# A minibinder on the helical face of VapC

The binder covers a largely helical surface of the bacterial ribonuclease VapC, where hydrophobic side chains lie among polar and charged ones.

Target sequence: MDLILDQIPAGASILIDTNPIIYFLKNSNSASRYQPLFEAVQQGRNELVVTPITLAEVLGGPARTGNEVLLERYEQALTGGAGWRFVALDAGIAVHAARLRARYRLKLPDAIQLATALAAGCFAVVTHDRDFSAVTEIPIIA

Starting binder: NSDSEEGMQELLFGVLMGSGSAAANRAFLEDYRDDYSADDWRKLYERYRSFRGASEETLEVIRRIYEEQ

In silico complex, binder last:
């Protein structure tokens, strides 16, 4: 029984925050929680939406170590890989993020994540960040 | 030790998230052939194999790396 995928309809788009990816990369105790989601995306069951914020944070490791091959691989995957959809920050998303930030007292990056998920028609946000706990517009899956 | 564990997860994520062909996966992994031990590459093999739908061609690429060391 896969508790994350049980909450996600087949065919749904999901905004993925940075921390589930980082937990997977660190092979932490939480990594196995997110493995089925990555499998579902690879198999075409679901789509993952990535923002410039998540991209920049995921690329932080390769950038810090000068690992350009890995950096380019991650960039290509997250911005154009099958099952991945990169959504840029435009003015409409930024305006909506300002309103969400005020409403939920979110940090700006989190408000941009939420606004992007809503603009992209995502079913949910997948994140381990408790800062989203008050959000009601969209399911938050940890 | 944590560097090799993190390195294997970094390669695993690159393979899982890559949009490329098996040839693209081969080219990606070959750049790291000499950076890791045979035991590290065996860990990558086992981790990638555990994913539902893992590519047989990519599994063969990983297996050849550690068998040729």
């Amino acid at each position: 029984m896969d508790l994350i995928l049980d909450q996600i309809p087949a065919g749904a788009s999901i905004l993925i925050d940075t921390n589930p990816i980082i937990y997977f990369l660190k092979n932490s105790n939480s990594a196995s929680r997110y493995q089925p989601l990555f499998e579902a995306v690879q198999q075409g069951r679901n789509e993952l939406v990535v923002t410039p914020i998540t991209l920049a944070e995921v690329l932080g490791g390769p950038a810090r170590t000068g690992n350009e091959v890995l950096l380019e691989r991650y960039e290509q995957a997250l911005t154009g890989g099958a099952g991945w959809r990169f959504v840029a920050l435009d003015a409409g998303i930024a305006v909506h993020a300002a309103r969400l930030r005020a409403r939920y007292r979110l940090k700006l990056p989190d408000a941009i994540q939420l606004a992007t998920a809503l603009a992209a028609g995502c079913f949910a946000v997948v994140t381990h960040d408790r800062d989203f706990s008050a959000v009601t517009e969209i399911p938050i899956i940890a | 030790n944590s560097d090799s564990e993190e390195g294997m997860q970094e390669l695993l994520f690159g393979v899982l998230m890559g949009s490329g062909s098996a040839a693209a996966n081969r080219a990606f992994l070959e750049d790291y052939r000499d950076d890791y031990s045979a035991d590290d590459w065996r860990k990558l093999y086992e981790r990638y194999r555990s994913f539902r739908g893992a590519s047989e061609e990519t599994l063969e690429v990983i297996r050849r790396i550690y068998e040729e060391q």

The target's Ile21, Phe24, Leu25, Phe38, Tyr74 and Trp84 form a hydrophobic patch under the binder's first helix. The second helix meets target Asn67, Val69, Leu70 and Arg73, while a later binder loop reaches Gln35, Glu39 and Gln43.

Nothing here is measured in an assay: every structure is predicted, and every outcome is a computed judgement of the interface. Each trial swaps binder residues in the current lead, which is at first the starting design, and is compared with that lead.

## The binder's first two helices and their surroundings

Problem: Tyr32, in the binder's second helix, rests against target Asn67 and Val69 and hydrogen-bonds to Asn67 and the Leu70 backbone. What does Y32P do?

Solution: The modelled interaction gets much weaker, and the swap is dropped. No reliable placement emerges for the binder. Proline lacks tyrosine's reach and hydroxyl and may also distort the helix.

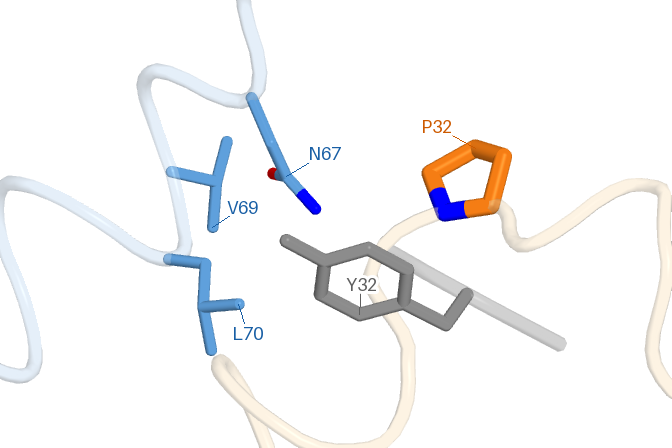
Y32P laid onto the earlier pose by Asn67, Val69 and Leu70, with the old side chain gray, the new one orange and target residues blue. Throughout, dashed lines are the polar contacts of just the one model drawn; the discussion ignores those that don't recur across predictions.

Problem: In the first helix, Glu5 only grazes target Asn27, and Val15 brushes Gln42 and Arg73. How do E5L and V15Q fare together?

Solution: The pair scores far below the current lead and is discarded. Its pose is uncertain, and such faint original contacts do not explain the loss.

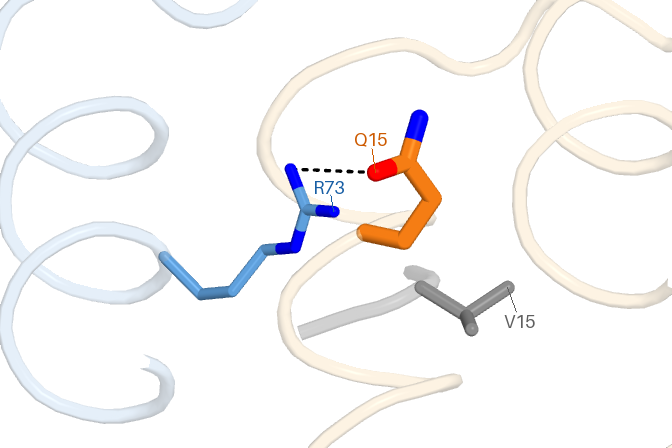
V15Q near target Arg73.

Problem: Binder Phe13 sits in the target's hydrophobic patch. In the loops, Ser19 skims target Gly81, and Arg52 bonds through its backbone to Glu39 and Gln43. What follows from F13M, S19Y and R52H?

Solution: Predicted affinity is far lower, so none is kept. The binder has no dependable pose. Losing the ring that fills the patch is a plausible cause, though any of these swaps could contribute.

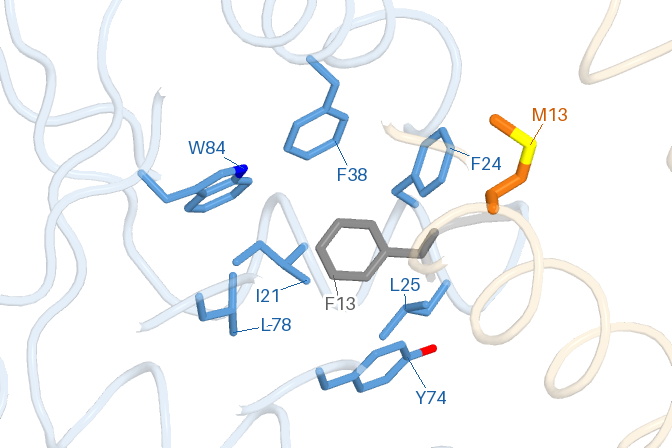
F13M laid onto the earlier pose among target residues including Phe24, Leu25, Tyr74 and Trp84.

Problem: Binder Glu6 forms a salt bridge with target Lys26. Its neighbour Gln9 hydrogen-bonds to the target's Phe24 backbone and touches Leu25 and Asn27. What happens with E6Y and Q9T?

Solution: The variant is predicted to bind far more weakly and is set aside. It cannot be placed with confidence. Tyrosine removes the charge that pairs with Lys26, and threonine may be too short to reach the backbone.

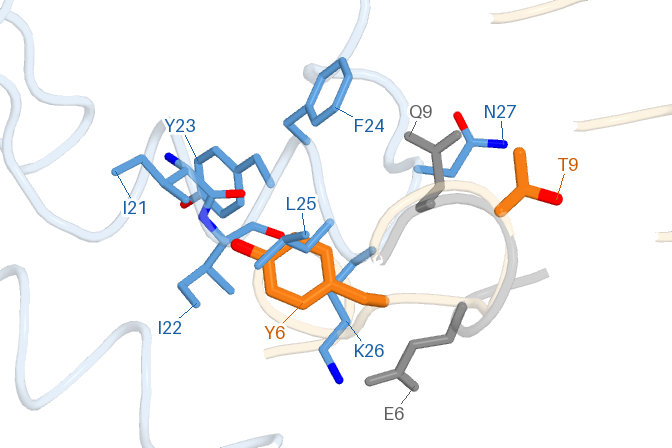
E6Y and Q9T laid onto the earlier pose near target Phe24, Leu25, Lys26 and Asn27.

Problem: Beside binder Gln9 and its bond to target Phe24, Glu10 touches target Leu70 and bonds through its backbone to Tyr74. Binder Phe28 lies against Val69, Leu70 and Arg73. What do Q9N, E10Y and F28H do?

Solution: Predicted binding is sharply reduced, and the current lead stays. The pose is unresolved. A shorter amide at 9, a bulky ring at 10 or a more polar ring at 28 could each disturb the fit.

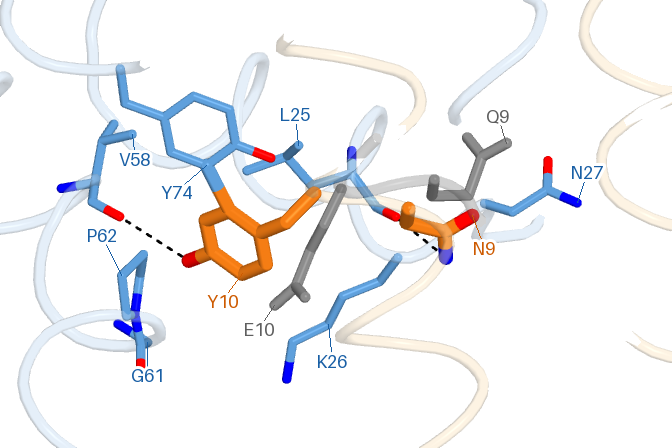
E10Y and Q9N near target Leu25, Asn27 and Tyr74.

Problem: Binder Gln9 and Glu10 contact the target around Phe24 and Leu70, and binder Leu12 also leans on Phe24. How does the combination Q9E, E10K and L12F compare?

Solution: It scores far below the current lead and goes no further. No trustworthy pose results. Glutamate cannot donate glutamine's hydrogen bond, which may matter, but the charge reversal and larger ring come with it.

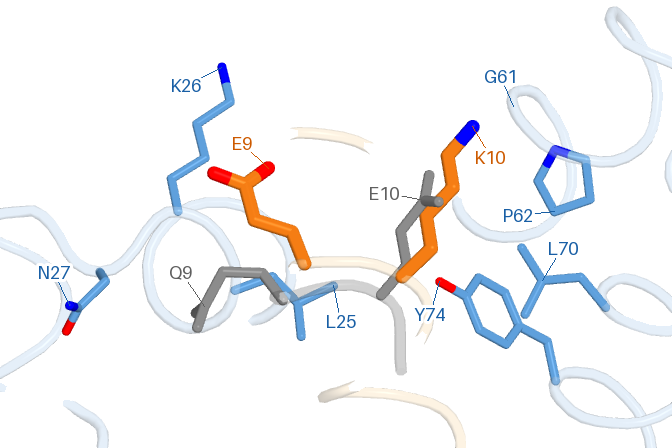
E10K and Q9E near target Leu25, Lys26, Leu70 and Tyr74.

## The borders of the site

Problem: Leu16, late in the binder's first helix, touches target Phe24. Binder Gly20, in the next loop, and Ala27, in the second helix, have no steady target contact. What comes of L16Y, G20A and A27E?

Solution: The modelled interaction gets stronger, and this variant becomes the current lead. Tyr16 lies against target Glu39 and Gln42, Ala20 grazes Arg73, and binder Glu27 makes no lasting contact. Binder Asp31 now reaches target Val69, while Gln9 replaces Leu12 against Phe24. Tyrosine's long, polar-tipped ring may suit this polar border, although its share of the gain is not isolated.

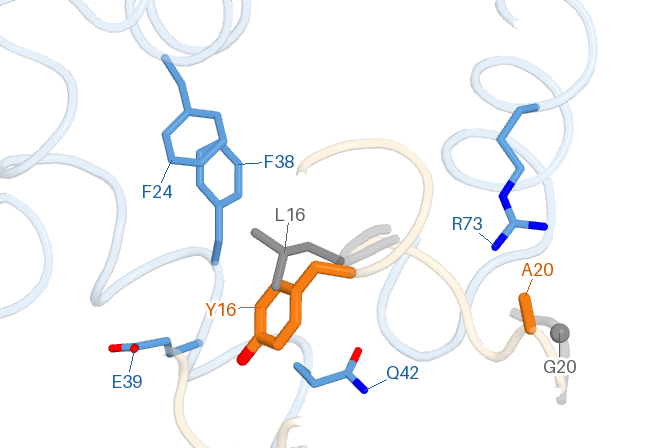
L16Y and G20A with target Phe24, Glu39, Gln42 and Arg73.

Problem: Asp31, in the binder's second helix, now touches target Val69. What is the effect of D31H?

Solution: Predicted affinity is higher, and His31 joins the current lead. It keeps the Val69 contact, and binder Leu12 returns to target Phe24 in place of Gln9's contact. A largely neutral ring probably suits the valine better than a carboxylate, which prefers water.

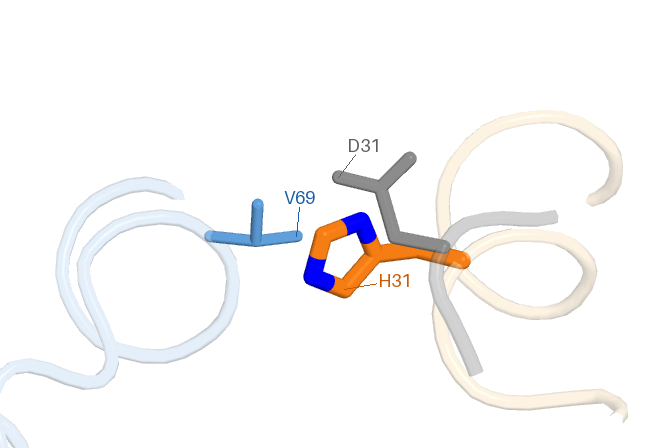
D31H beside target Val69.

Problem: In the binder's loops, Met17 contacts target Phe38 and Trp84, Arg52 touches Glu39 and Gln43 with a backbone bond to Glu39, and Gly53 has no steady partner. What do M17I, R52P and G53S change?

Solution: Predicted binding is essentially unchanged, so the swaps are not adopted. Ile17 touches target Ala77 and Trp84 and bonds through its backbone to Arg73. Pro52 stays against Glu39, to which binder Ser53 and Tyr16 now hydrogen-bond. These gains may offset lost contacts, including binder Phe13's with Trp84.

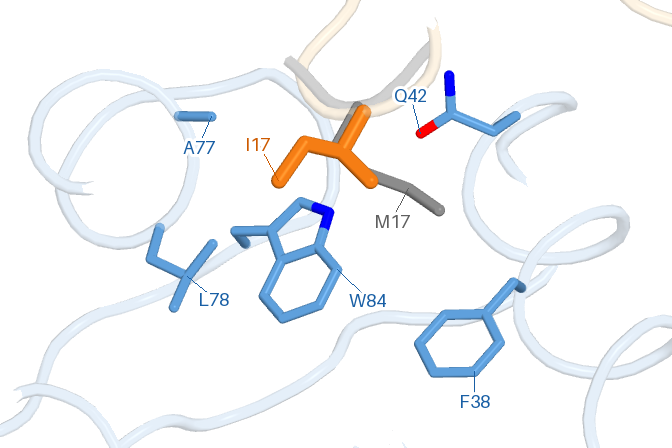
M17I with target Phe38, Ala77 and Trp84.

## The aromatic contacts

Problem: Binder Phe13 is surrounded by target Ile21, Phe24, Leu25, Phe38, Tyr74, Leu78 and Trp84. What does F13I do on its own?

Solution: The design is predicted to bind much more weakly, and Phe13 stays. Isoleucine reaches only Leu25 and Tyr74, and binder Gln9 loses its bond to the Phe24 backbone. Being hydrophobic is apparently not enough: the patch seems to need a broad, flat ring.

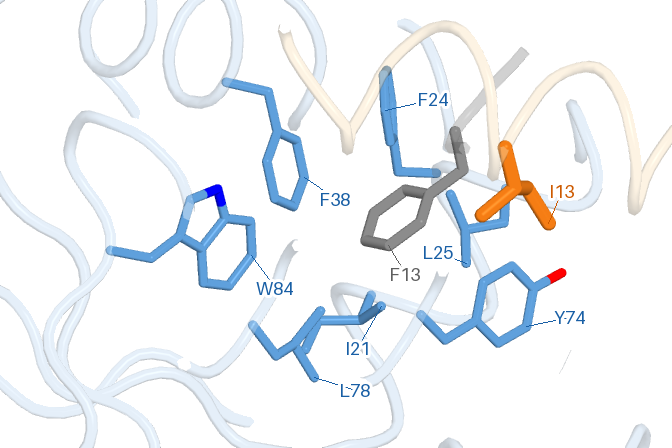
F13I among target residues including Phe24, Leu25, Tyr74 and Trp84.

Problem: In the binder's second helix, Ala24 bonds through its backbone to target Arg73, and Phe28 covers Val69, Leu70 and Arg73. How do A24G and F28L fare?

Solution: Together they score far below the current lead and are rejected. Gly24 only brushes Arg73, and Leu28 keeps Leu70 and Arg73 but loses Val69, as does binder Tyr32. A smaller side chain and a more flexible helix may both loosen this contact.

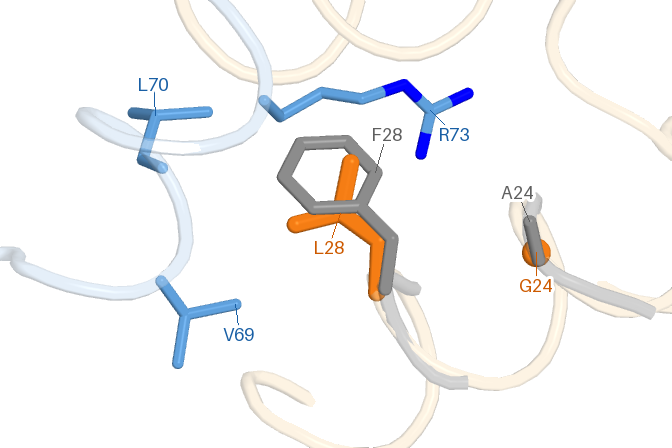
F28L and A24G facing target Val69, Leu70 and Arg73.

Problem: Phe51, in a binder loop, touches target Phe24 and Gln35. What does F51Y bring?

Solution: Predicted affinity is about the same, and the current lead keeps Phe51. Tyrosine retains both partners and also touches Glu39. This edge position seems to have room for a hydroxyl without benefiting from it.

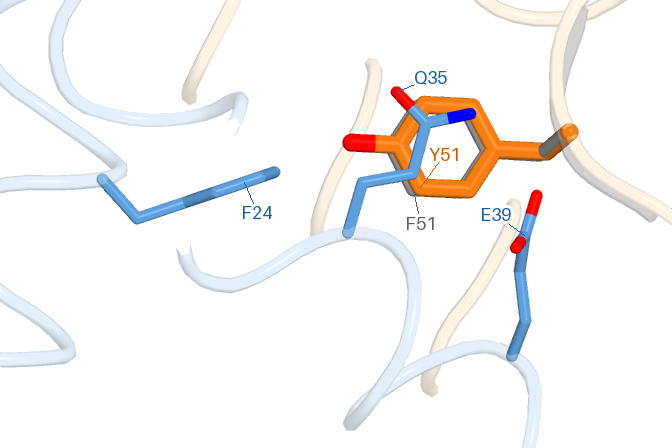
F51Y with target Phe24, Gln35 and Glu39.

## The first helix and the loops

Problem: Binder Ser19 now hydrogen-bonds to the backbone of target Ala82, while Gln69, the binder's last residue, has no steady contact. What results from S19G and Q69A?

Solution: Predicted binding is improved, and both swaps enter the current lead. Gly19 merely skims target Gln42, but the backbone of binder Gly18 now bonds to Gln42 and to the Ala82 backbone. Glycine may let the loop settle closer, though the swaps are not tested separately.

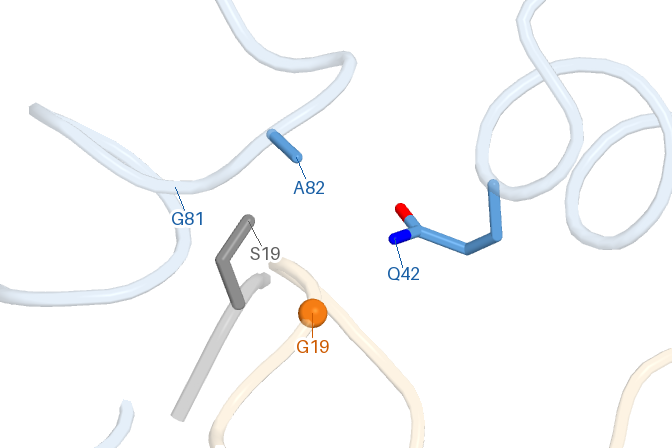
S19G near target Gln42, Gly81 and Ala82.

Problem: Binder Phe13 contacts target Ile21, Phe24, Leu25, Tyr74, Leu78 and Trp84. What happens with F13R?

Solution: The modelled interaction gets far weaker, and the swap is discarded. Arginine touches target Phe24, Leu25 and Asn27, bonding to Asn27 and the Phe24 backbone, while binder Gln9 loses its bond there. The charged tip seems to seek the polar rim, leaving the patch without the ring that fills it.

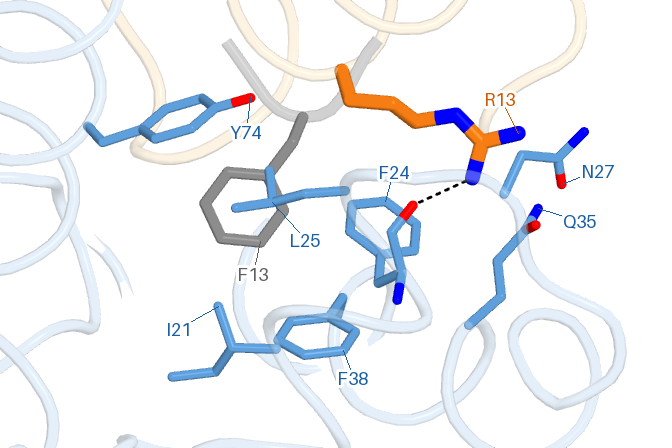
F13R with target Phe24, Leu25, Asn27 and Tyr74.

Problem: Binder Tyr16 rests on target Glu39 and Gln42, and Arg52 touches Glu39 and Gln43, bonding to both through its backbone. How do Y16V and R52P compare?

Solution: Predicted affinity is lower, so neither is kept. Val16 touches Gln42 and bonds to it through its backbone, but misses Glu39. Pro52 keeps its neighbours without the hydrogen bonds, and binder Gly18 loses its bond to Gln42. Since R52P also appears in the earlier neutral combination, losing tyrosine is a reasonable suspect, though Ser53 may have compensated there.

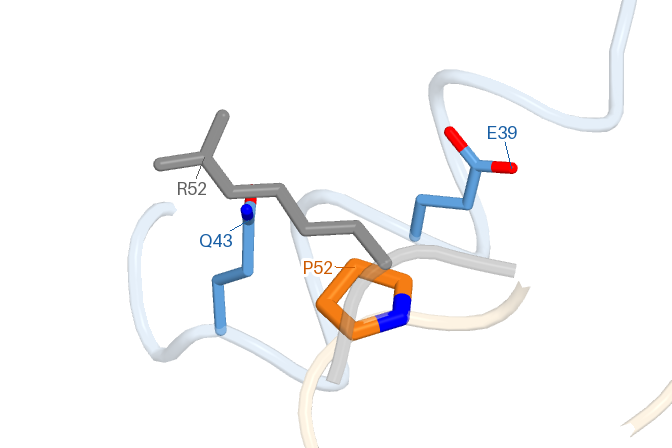
R52P beside target Glu39 and Gln43.

Problem: In the current lead, binder Phe51 touches target Phe24, Gln35 and Glu39. What does F51L do?

Solution: The variant scores about level with the current lead, which stays in place. Leucine keeps only Gln35, while binder Met17 picks up target Phe24. With tyrosine also tolerated, this ring appears to contribute little that cannot be replaced.

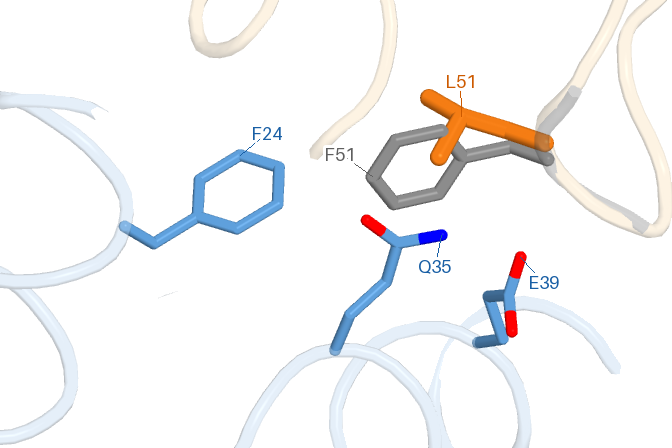
F51L with target Phe24, Gln35 and Glu39.

Problem: Binder Glu10 touches target Leu70 and bonds through its backbone to Tyr74, Gly14's backbone bonds to Arg73, and Phe28 covers Val69, Leu70 and Arg73. What follows from E10K, G14N and F28L?

Solution: Predicted binding is greatly reduced, and all are dropped. The binder's placement is uncertain. Asparagine may crowd the close approach at 14, but E10K and F28L each appear in other much weaker variants too, so the cause stays open.

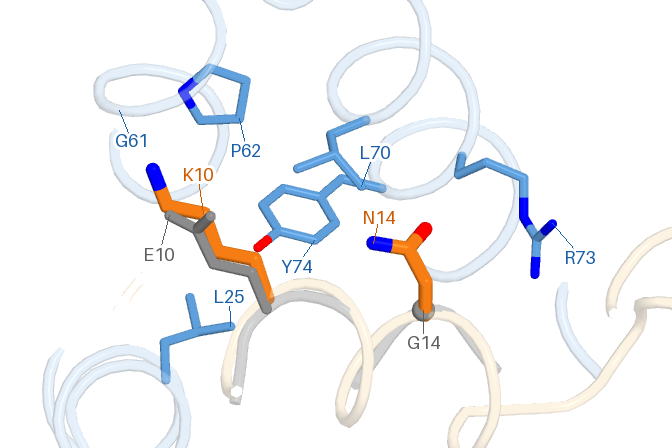
E10K and G14N near target Leu70, Arg73 and Tyr74.

Problem: Binder Glu5 now touches target Asn27 and hydrogen-bonds to Ser28. Binder Met17 contacts Phe38 and Trp84, and Ser50, in the third helix, bonds through its backbone to Gln35. How do E5I, M17G and S50A fare?

Solution: The variant is predicted to bind far more weakly and is not kept. No convincing pose is found. Glycine removes a hydrophobic side chain and isoleucine a hydrogen-bonding one, and either loss could matter.

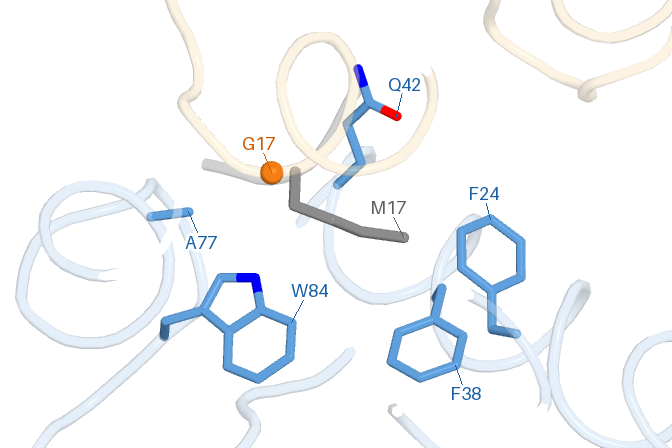
M17G near target Phe38 and Trp84.

## What this surface wants

The best design carries L16Y, S19G, G20A, A27E, D31H and Q69A. It scores far above the start, with a confidently predicted interface.

Final binder: NSDSEEGMQELLFGVYMGGASAAANREFLEHYRDDYSADDWRKLYERYRSFRGASEETLEVIRRIYEEA

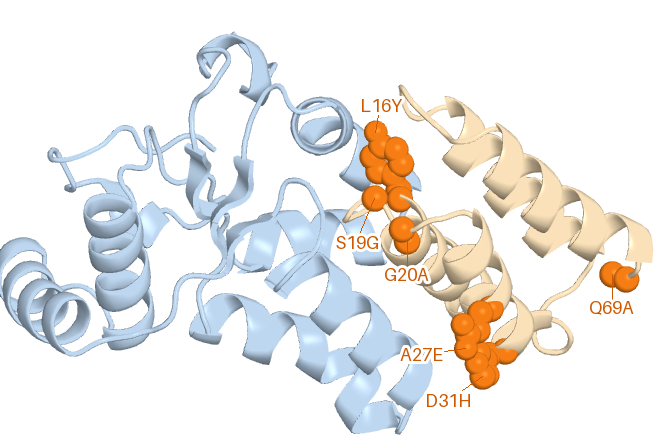
The final complex, with the target pale blue, the binder pale orange and side chains that differ from the start as orange spheres.

The predictions favor phenylalanine at binder position 13, filling the target's hydrophobic patch, with a hydrophobic residue at 17 beside Trp84. On the second helix, they favor Tyr32 and probably Phe28 against target Val69 and Leu70, with histidine rather than aspartate at 31.

Evidence from combined swaps is less direct. It supports binder Tyr16 against target Glu39 and Gln42, glycine at 19 for a close-fitting loop, and keeping binder Glu5, Glu6, Gln9, Glu10 and Gly14 along the first helix. Binder position 51 is forgiving, accepting phenylalanine, tyrosine or leucine.

The clearest things to avoid are a smaller branched or charged side chain at 13 and proline at 32. Replacing Gln9, Glu10 or Phe28 also looks risky, since every combination that does so has much lower predicted affinity.